# A minibinder against the helical face of a DUF4242 protein

A lone tryptophan sits on a strand of our target, a DUF4242 domain-containing protein from Rhodobacterales. The site around it takes in a helical face carrying several acidic side chains and a loop near the end of the chain.

Target sequence: MDLYIIRRHGIWSNEDELAATNEKSLQVGQEMQDRLRWIRSYAVTEEDGRIGSVCIYEASDREAIREHGQRIGAPSEDVRRAFGTAVKREDPEPVTAV

Starting minibinder, 67 residues: QSAELRARLRAAAEARAKAEGNFDSIEELRATRFLASEDRSYYLVEARIRDKDGEVEDRYYVLRLAN

Predicted starting complex, target first:
């Protein structure tokens, strides 16, 4: 399996829309767990105030990523396989686990 | 992170699982906050549930709680 980076540019109007997509993403990801694994995502505010994302997945191939995106209602053509990784530090801890 | 927060997340997850059906109880709950604003927070929730036949399965939600 390889590491994939998925950029979605400003496809959500608000936090509730993003949250609904993330729920679907978890559910579809479970169904596809032999082909892909969600690693992390970054929600970002675009210049126009809409919400976009950068998602990091481990996947068997690009088709797994495409299928997942279609099934969650958030397709993306900006999917790139990572050919190298450098980790200087862990991300800041966002929240203590419950 | 407090017992109160954990109780609120459990109650919300139970409501979602009950609405989906074939739900008896939550065996285990894990949640991570992934988004927060002044008036609400959003949680990625993994709930290990026991169904009405006594079988265990995992269900996944995003739950919104008022701050």
């Amino acid at each position: 399996m390889d590491l994939y980076i998925i950029r979605r540019h400003g496809i959500w109007s608000n936090e509730d829309e993003l949250a609904a997509t993330n729920e679907k993403s978890l559910q579809v990801g479970q169904e596809m767990q032999d082909r892909l694994r969600w690693i992390r995502s970054y929600a970002v505010t675009e210049e126009d105030g809409r919400i976009g994302s950068v998602c990091i997945y481990e996947a068997s191939d690009r088709e797994a990523i495409r299928e997942h995106g279609q099934r969650i209602g958030a397709p993306s053509e900006d999917v790139r396989r990572a050919f190298g990784t450098a980790v200087k530090r862990e991300d800041p801890e966002p929240v203590t686990a419950v | 992170q407090s017992a109160e927060l954990r109780a609120r997340l459990r109650a919300a997850a139970e409501a979602r699982a009950k609405a989906e059906g074939n739900f008896d109880s939550i065996e285990e709950l894990r949640a991570t906050r992934f988004l927060a604003s002044e008036d609400r927070s959003y949680y990625l929730v993994e709930a290990r549930i026991r169904d009405k036949d006594g079988e265990v399965e995992d269900r996944y939600y995003v739950l919104r709680l008022a701050n």

The binder lays three strands against the target's helical face, which runs from Glu15 to Gln30, and its first helix reaches in as well. The tryptophan is target Trp38, and the loop includes target Pro94 to Ala97. All structures and binding outcomes here come from computation, not measurement. Each step starts from the incumbent, the best design so far, and every change is made in the binder.

## The tryptophan and the terminal loop

Step 1 makes R33F and L44F. Binder Arg33, on the first strand, rests against target Val95, while Leu44, on the second, touches target Leu26. Predicted affinity rises, and both changes are carried forward. Phe33 spreads across target Pro94, Val95 and Thr96, and Phe44 reaches target Asn22 and Trp38 as well as Leu26. Binder Phe34 also picks up target Leu18. The rings probably bury more nonpolar surface, though we cannot divide the credit between them.

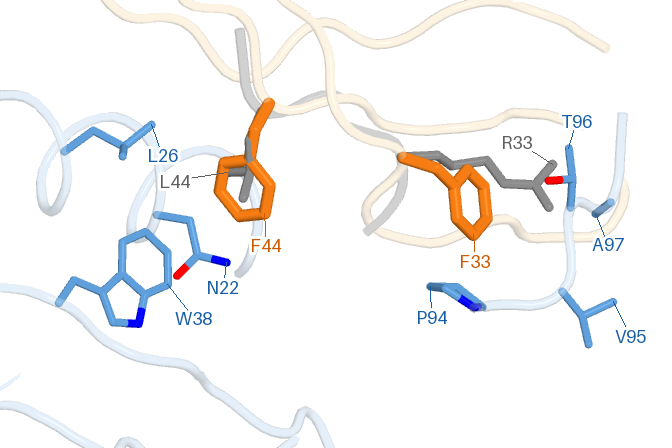
L44F and R33F, with old side chains gray, new ones orange and target residues blue, including Leu26, Trp38 and Pro94 to Ala97. Each close-up shows one of several predicted models, with close polar atoms joined by dashes; some don't hold up in repeat predictions, and the text doesn't count them.

Step 2 tries F44M, replacing the ring that meets target Asn22, Leu26 and Trp38. Predicted affinity is about the same, so Phe44 stays. Methionine gives up Asn22 but still touches the other two, which suggests that nonpolar reach matters more here than aromaticity.

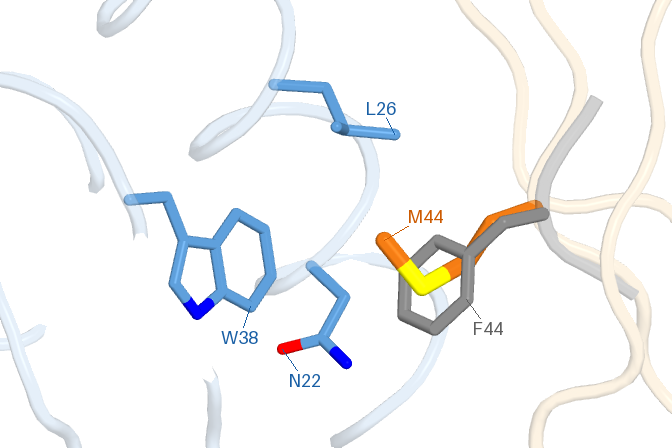
F44M beside target Asn22, Leu26 and Trp38.

## Along the acidic face

Step 3 combines R16K and A36R. Arg16, on the binder's first helix, forms a salt bridge with target Glu23, and first-strand Ala36 just brushes target Ala97. The pair is expected to make little difference and is not kept. Lys16 preserves the bridge, while Arg36 finds no lasting partner. Either positive side chain seems to serve at position 16.

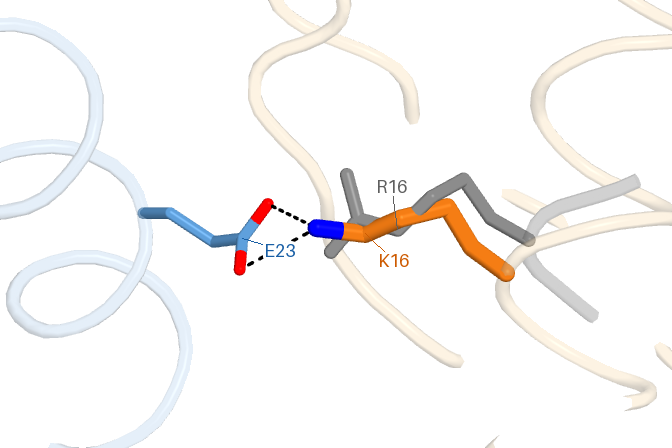
R16K opposite target Glu23.

Step 4 brings R40Y, S41T and V62T. On the second strand, Arg40 pairs with target Asp16 and Ser41 has no regular contact. Third-strand Val62 sits against target Ala19, Asn22 and Glu23, its backbone hydrogen-bonded to Glu23. Predicted affinity falls sharply. Tyr40 loses the salt bridge, Thr41 stays out of the interface, and Thr62 lets go of Asn22 while adding hydrogen bonds to the target backbone. The lost charge pair or a hydroxyl in a snug spot could be responsible.

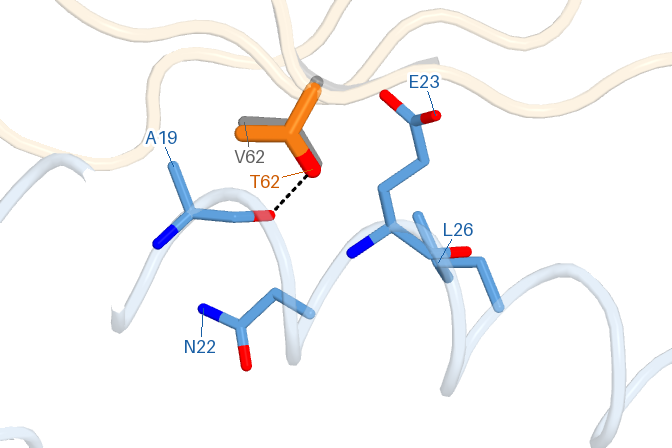
V62T against target Ala19, Asn22, Glu23 and Leu26.

Step 5 makes F44L, Y60E and R64K. Phe44 is the binder's contact with target Trp38. On the third strand, Tyr60 lies against target Leu26 and Gln30, hydrogen-bonding to the latter, and Arg64 pairs with target Asp16. This is a far poorer predicted binder, with no reliable placement on the target. Removing both rings around Leu26 while adding an acid near an acidic face is a plausible cause.

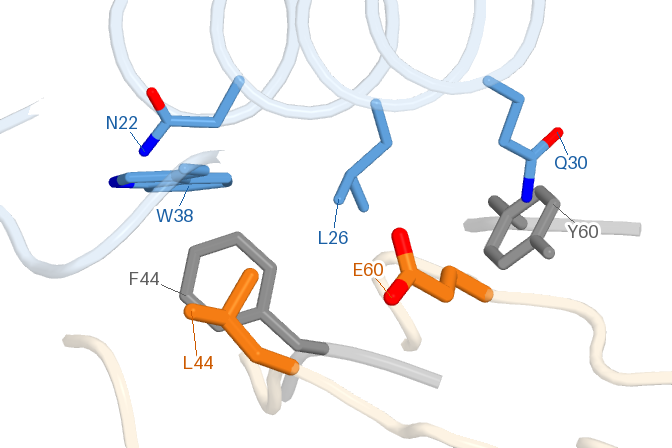
Y60E and F44L with target Asn22, Leu26, Gln30 and Trp38.

In step 6 the changes are R16E, F33D and V62E. Binder Arg16 and Val62 both engage target Glu23, and Phe33 covers the target's loop. Together the changes are expected to hurt badly. The modelled complex is too uncertain to read, but two new carboxylates near Glu23 would probably be repelled, and aspartate is a poor match for the loop's proline and valine.

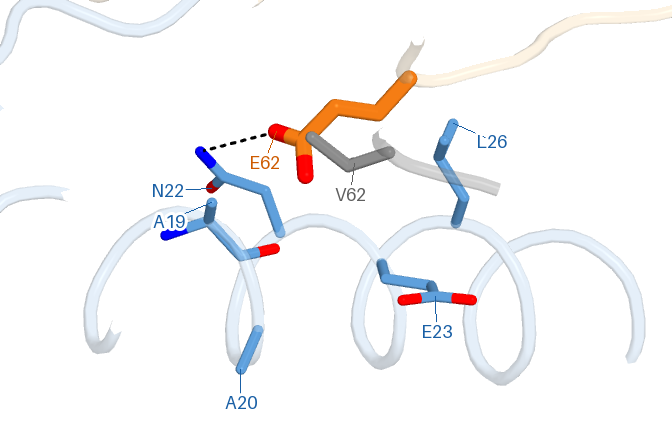
V62E among target Ala19, Asn22, Glu23 and Leu26.

Step 7 tests R16N, R40Y and Y61F. The binder's two arginines bridge to target Glu23 and Asp16 respectively, while third-strand Tyr61 only grazes target Glu23 and Leu26. Predicted affinity drops steeply, and no dependable binding arrangement emerges. I suspect the loss of both positive charges more than the missing hydroxyl, though this step cannot separate them.

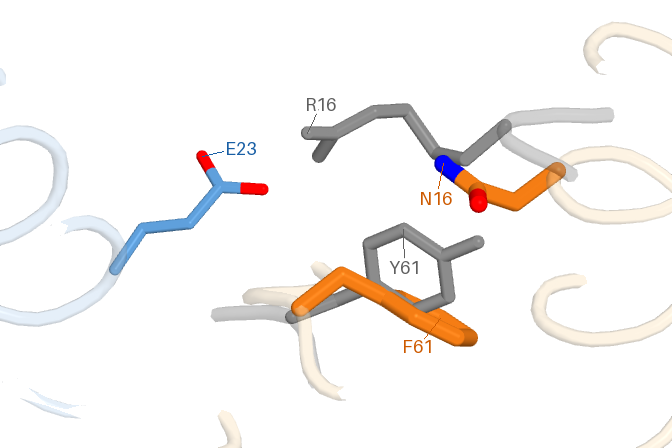
Y61F and R16N near target Glu23.

## The sheet across the target helix

Step 8 makes L35Y, F44I and Y60F. First-strand Leu35 touches target Glu15, and binder Phe44 and Tyr60 share target Leu26. The result is expected to be a weaker binder. Tyr35 still meets Glu15, but Ile44 retains only target Trp38, and Phe60 keeps its packing without the hydrogen bond to target Gln30. Either loss could account for the decline.

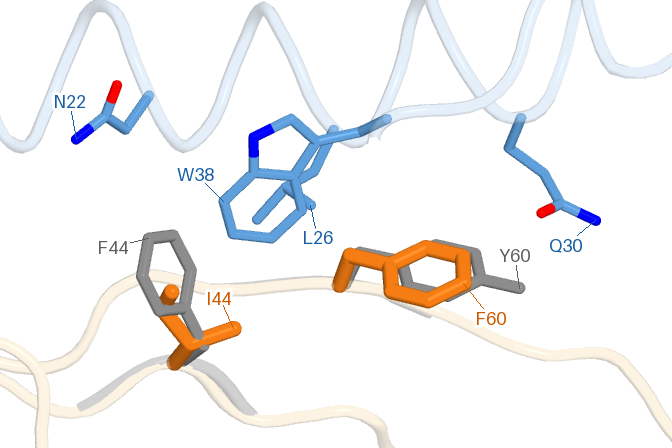
Y60F and F44I beside target Asn22, Leu26, Gln30 and Trp38.

Step 9 introduces A36I, Y42R and V62S. Binder Ala36 skims the target's loop. Second-strand Tyr42 lies on target Glu15 and Ala19 and hydrogen-bonds to Asp16, with binder Val62 also touching Ala19. Predicted affinity falls a long way, leaving no trustworthy contacts to inspect. An alanine lets a partner approach closely, and replacing both residues that cover it may spoil that fit.

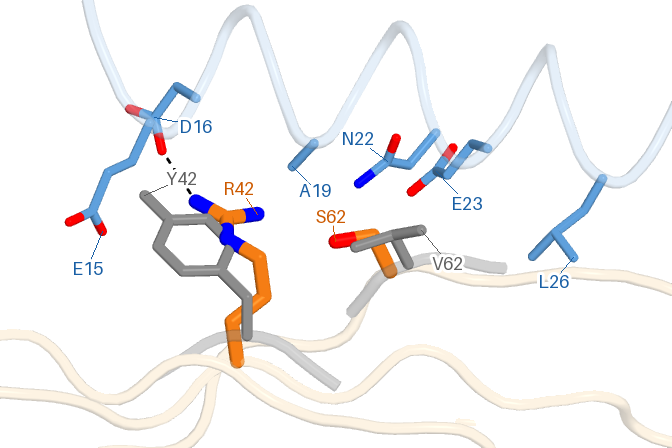
V62S and Y42R with target Glu15, Asp16, Ala19 and Glu23.

Step 10 is S37M alone, at a binder loop residue that scarcely reaches target Glu15. Predicted affinity holds level, and the incumbent stands. Met37 does lean against Glu15, but a flexible side chain at the rim probably gains little from doing so.

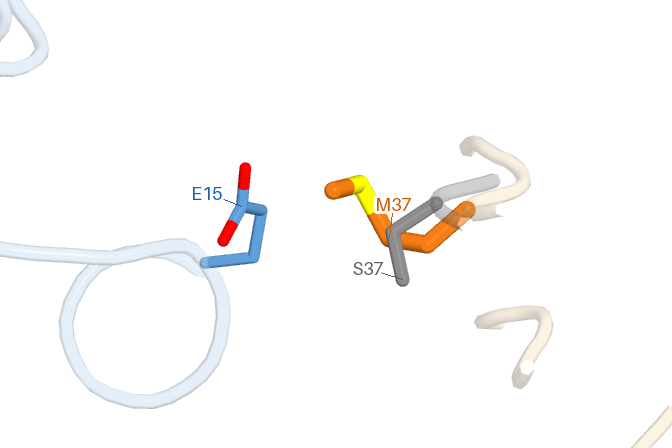
S37M next to target Glu15.

Step 11 makes Y42S, Y61N and V62A. Binder Tyr42 and Val62 meet over target Ala19, and Tyr61 lightly touches target Glu23 and Leu26. The variant is expected to be a much weaker binder, and its position on the target is unresolved. All three side chains shrink, so lost packing is the likely explanation.

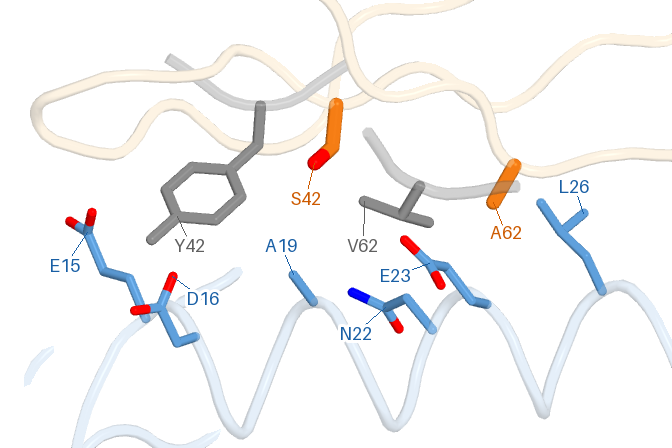
V62A and Y42S facing target Glu15, Asp16, Ala19 and Asn22.

Step 12 takes F33V, Y42L and F44Q together. These binder rings contact the target's loop, the Ala19 region and the Trp38 patch, in that order. Predicted affinity plunges, with no convincing complex. Losing aromatic surface in three places probably costs too much, although no single change can be blamed.

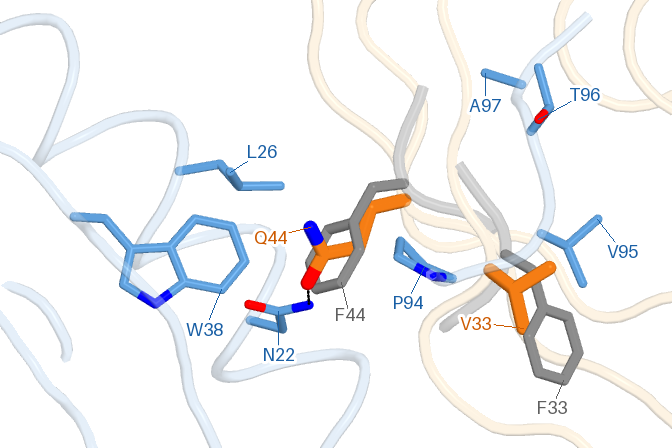
F44Q and F33V with target Leu26, Trp38 and Pro94 to Ala97.

Step 13 pairs F34L with Y42L. First-strand Phe34 contacts target Leu18 and Asn22, while Tyr42 engages target Glu15, Asp16 and Ala19. This too is a far poorer predicted binder that cannot be placed with confidence. Leucine is still nonpolar, so ring shape or the tyrosine's hydrogen bond seems to matter at one or both positions.

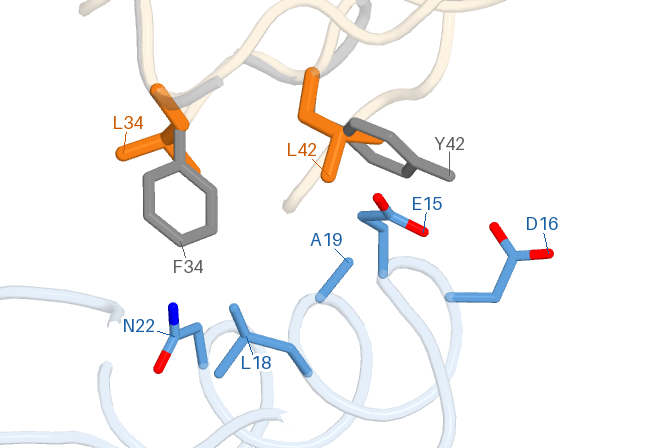
Y42L and F34L, with the variant laid onto the earlier design's pose, beside target Glu15, Asp16, Leu18, Ala19 and Asn22.

## Around target Glu23 and Glu15

Step 14 isolates R16E, at the binder's salt bridge to target Glu23. This one change is expected to hurt severely. No clear binding mode remains, most likely because an attraction has become a repulsion. It could also have been enough to explain step 6.

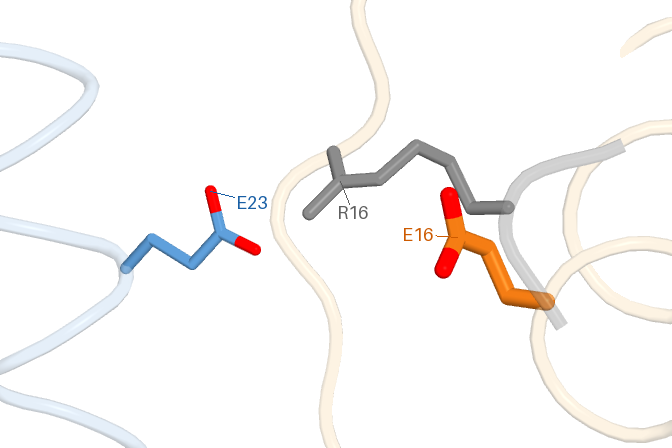
R16E opposite target Glu23.

Step 15 makes S37R, R40H and F44E. Binder Ser37 is just within reach of target Glu15, Arg40 bridges to target Asp16, and Phe44 covers target Asn22, Leu26 and Trp38. Predicted affinity falls heavily. Arg37 gains a salt bridge to Glu15 and Glu44 a hydrogen bond to Asn22, but His40 leaves Asp16, Glu44 misses Trp38, and binder Tyr60 comes off Leu26. The new polar contacts apparently cannot repay those losses.

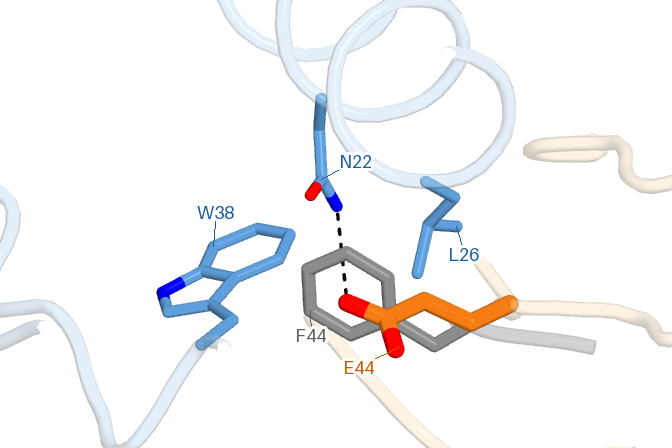
F44E beside target Asn22, Leu26 and Trp38.

Step 16 tries L35F, where the binder's leucine touches only target Glu15. The variant is a better predicted binder and becomes the incumbent. Phe35 keeps Glu15 and adds target Leu18, and binder Tyr61 settles against target Glu23. Covering that leucine is the likely benefit. Tyr35 in step 8 did not gain this contact, though it came with other changes.

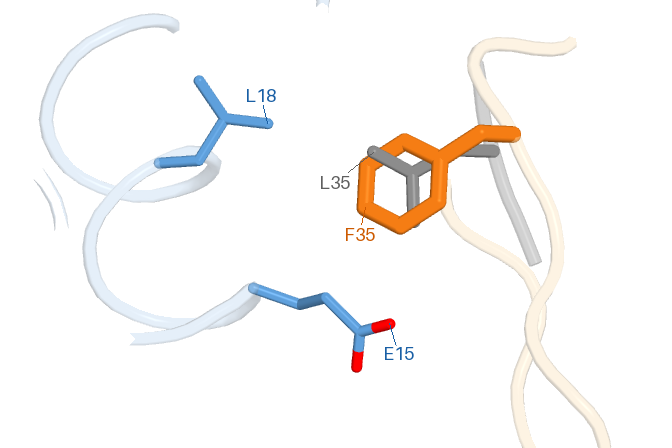
L35F with target Glu15 and Leu18.

Step 17 applies R16S, S41T and Y61K. Binder Arg16 pairs with target Glu23, Tyr61 rests on the same residue, and Ser41 has no steady partner. Predicted affinity falls. Ser16 loses contact and Thr41 makes none, while Lys61 lies against Glu23 and forms its own salt bridge. Moving the positive charge there seems not to make up for the arginine and the ring given up.

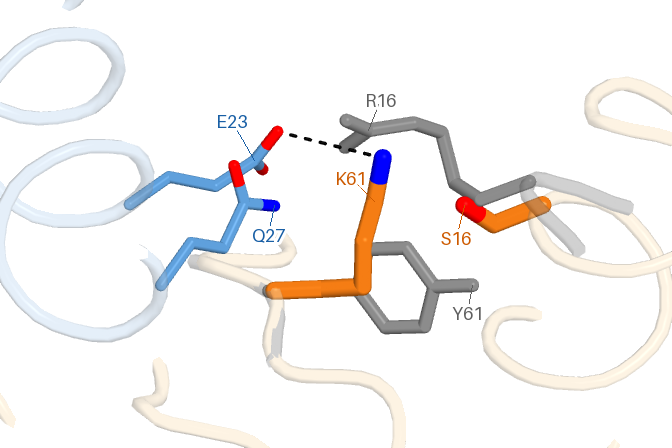
Y61K and R16S near target Glu23 and Gln27.

Step 18 is F35E, exchanging the ring that lies on target Glu15 and Leu18. The design is expected to bind far more weakly and has no credible docked position. Glutamate would cover the leucine poorly and bring like charges together at Glu15, which probably explains the result.

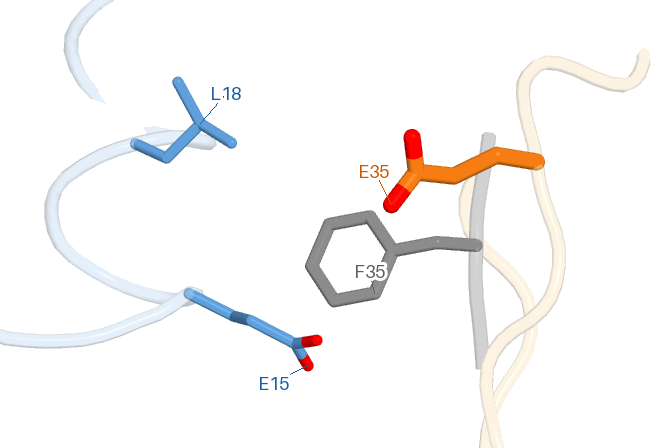
F35E beside target Glu15 and Leu18.

Step 19 makes R30E, Y61W and R64K. First-strand Arg30 has no consistent contact with the target, Tyr61 lies on target Glu23, and Arg64 bridges to target Asp16. Predicted affinity rises, and all three changes are kept. Glu30 remains free of the target, and Trp61 and Lys64 keep the same partners, so the contacts do not explain the gain. A broader ring over Glu23 is one possibility, but nothing isolates it.

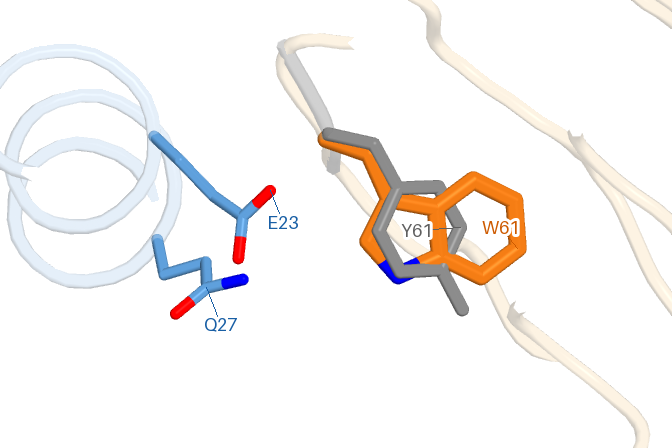
Y61W with target Glu23 and Gln27.

## The whole interface

The design from step 19 is the best overall and a far better predicted binder than the start, with a confidently modelled interface. It carries R30E, R33F, L35F, L44F, Y61W and R64K.

Final sequence: QSAELRARLRAAAEARAKAEGNFDSIEELEATFFFASEDRSYYFVEARIRDKDGEVEDRYWVLKLAN

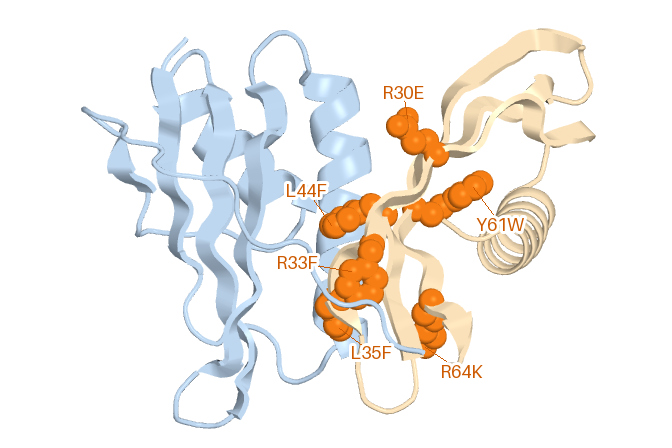
The final complex, with the target pale blue, the binder pale orange and side chains that differ from the start shown as orange spheres.

The predictions favor a sheet of large, mostly aromatic side chains on this target. Binder position 44 wants nonpolar reach to both target Leu26 and Trp38, which phenylalanine and methionine supply about equally. Phe34 and Phe35 cover target Leu18, and Phe33 lies on the target's loop. Tyr42 and Tyr60 combine packing with hydrogen bonds to target Asp16 and Gln30 respectively, Val62 fits over target Ala19, and Trp61 rests on target Glu23. Among the gains, only Phe35 is isolated by a single change, and most other preferences are inferred from combinations.

Around that packing, the predictions favor positive charges facing the target's acids: arginine or lysine at binder position 16 for Glu23, and Arg40 plus a basic residue at 64 for Asp16. They disfavor acids at binder positions 16 and 35 most clearly, along with combinations that shrink the central side chains or make them polar. An extra contact at the rim, as at binder position 37, is expected to offer little by itself.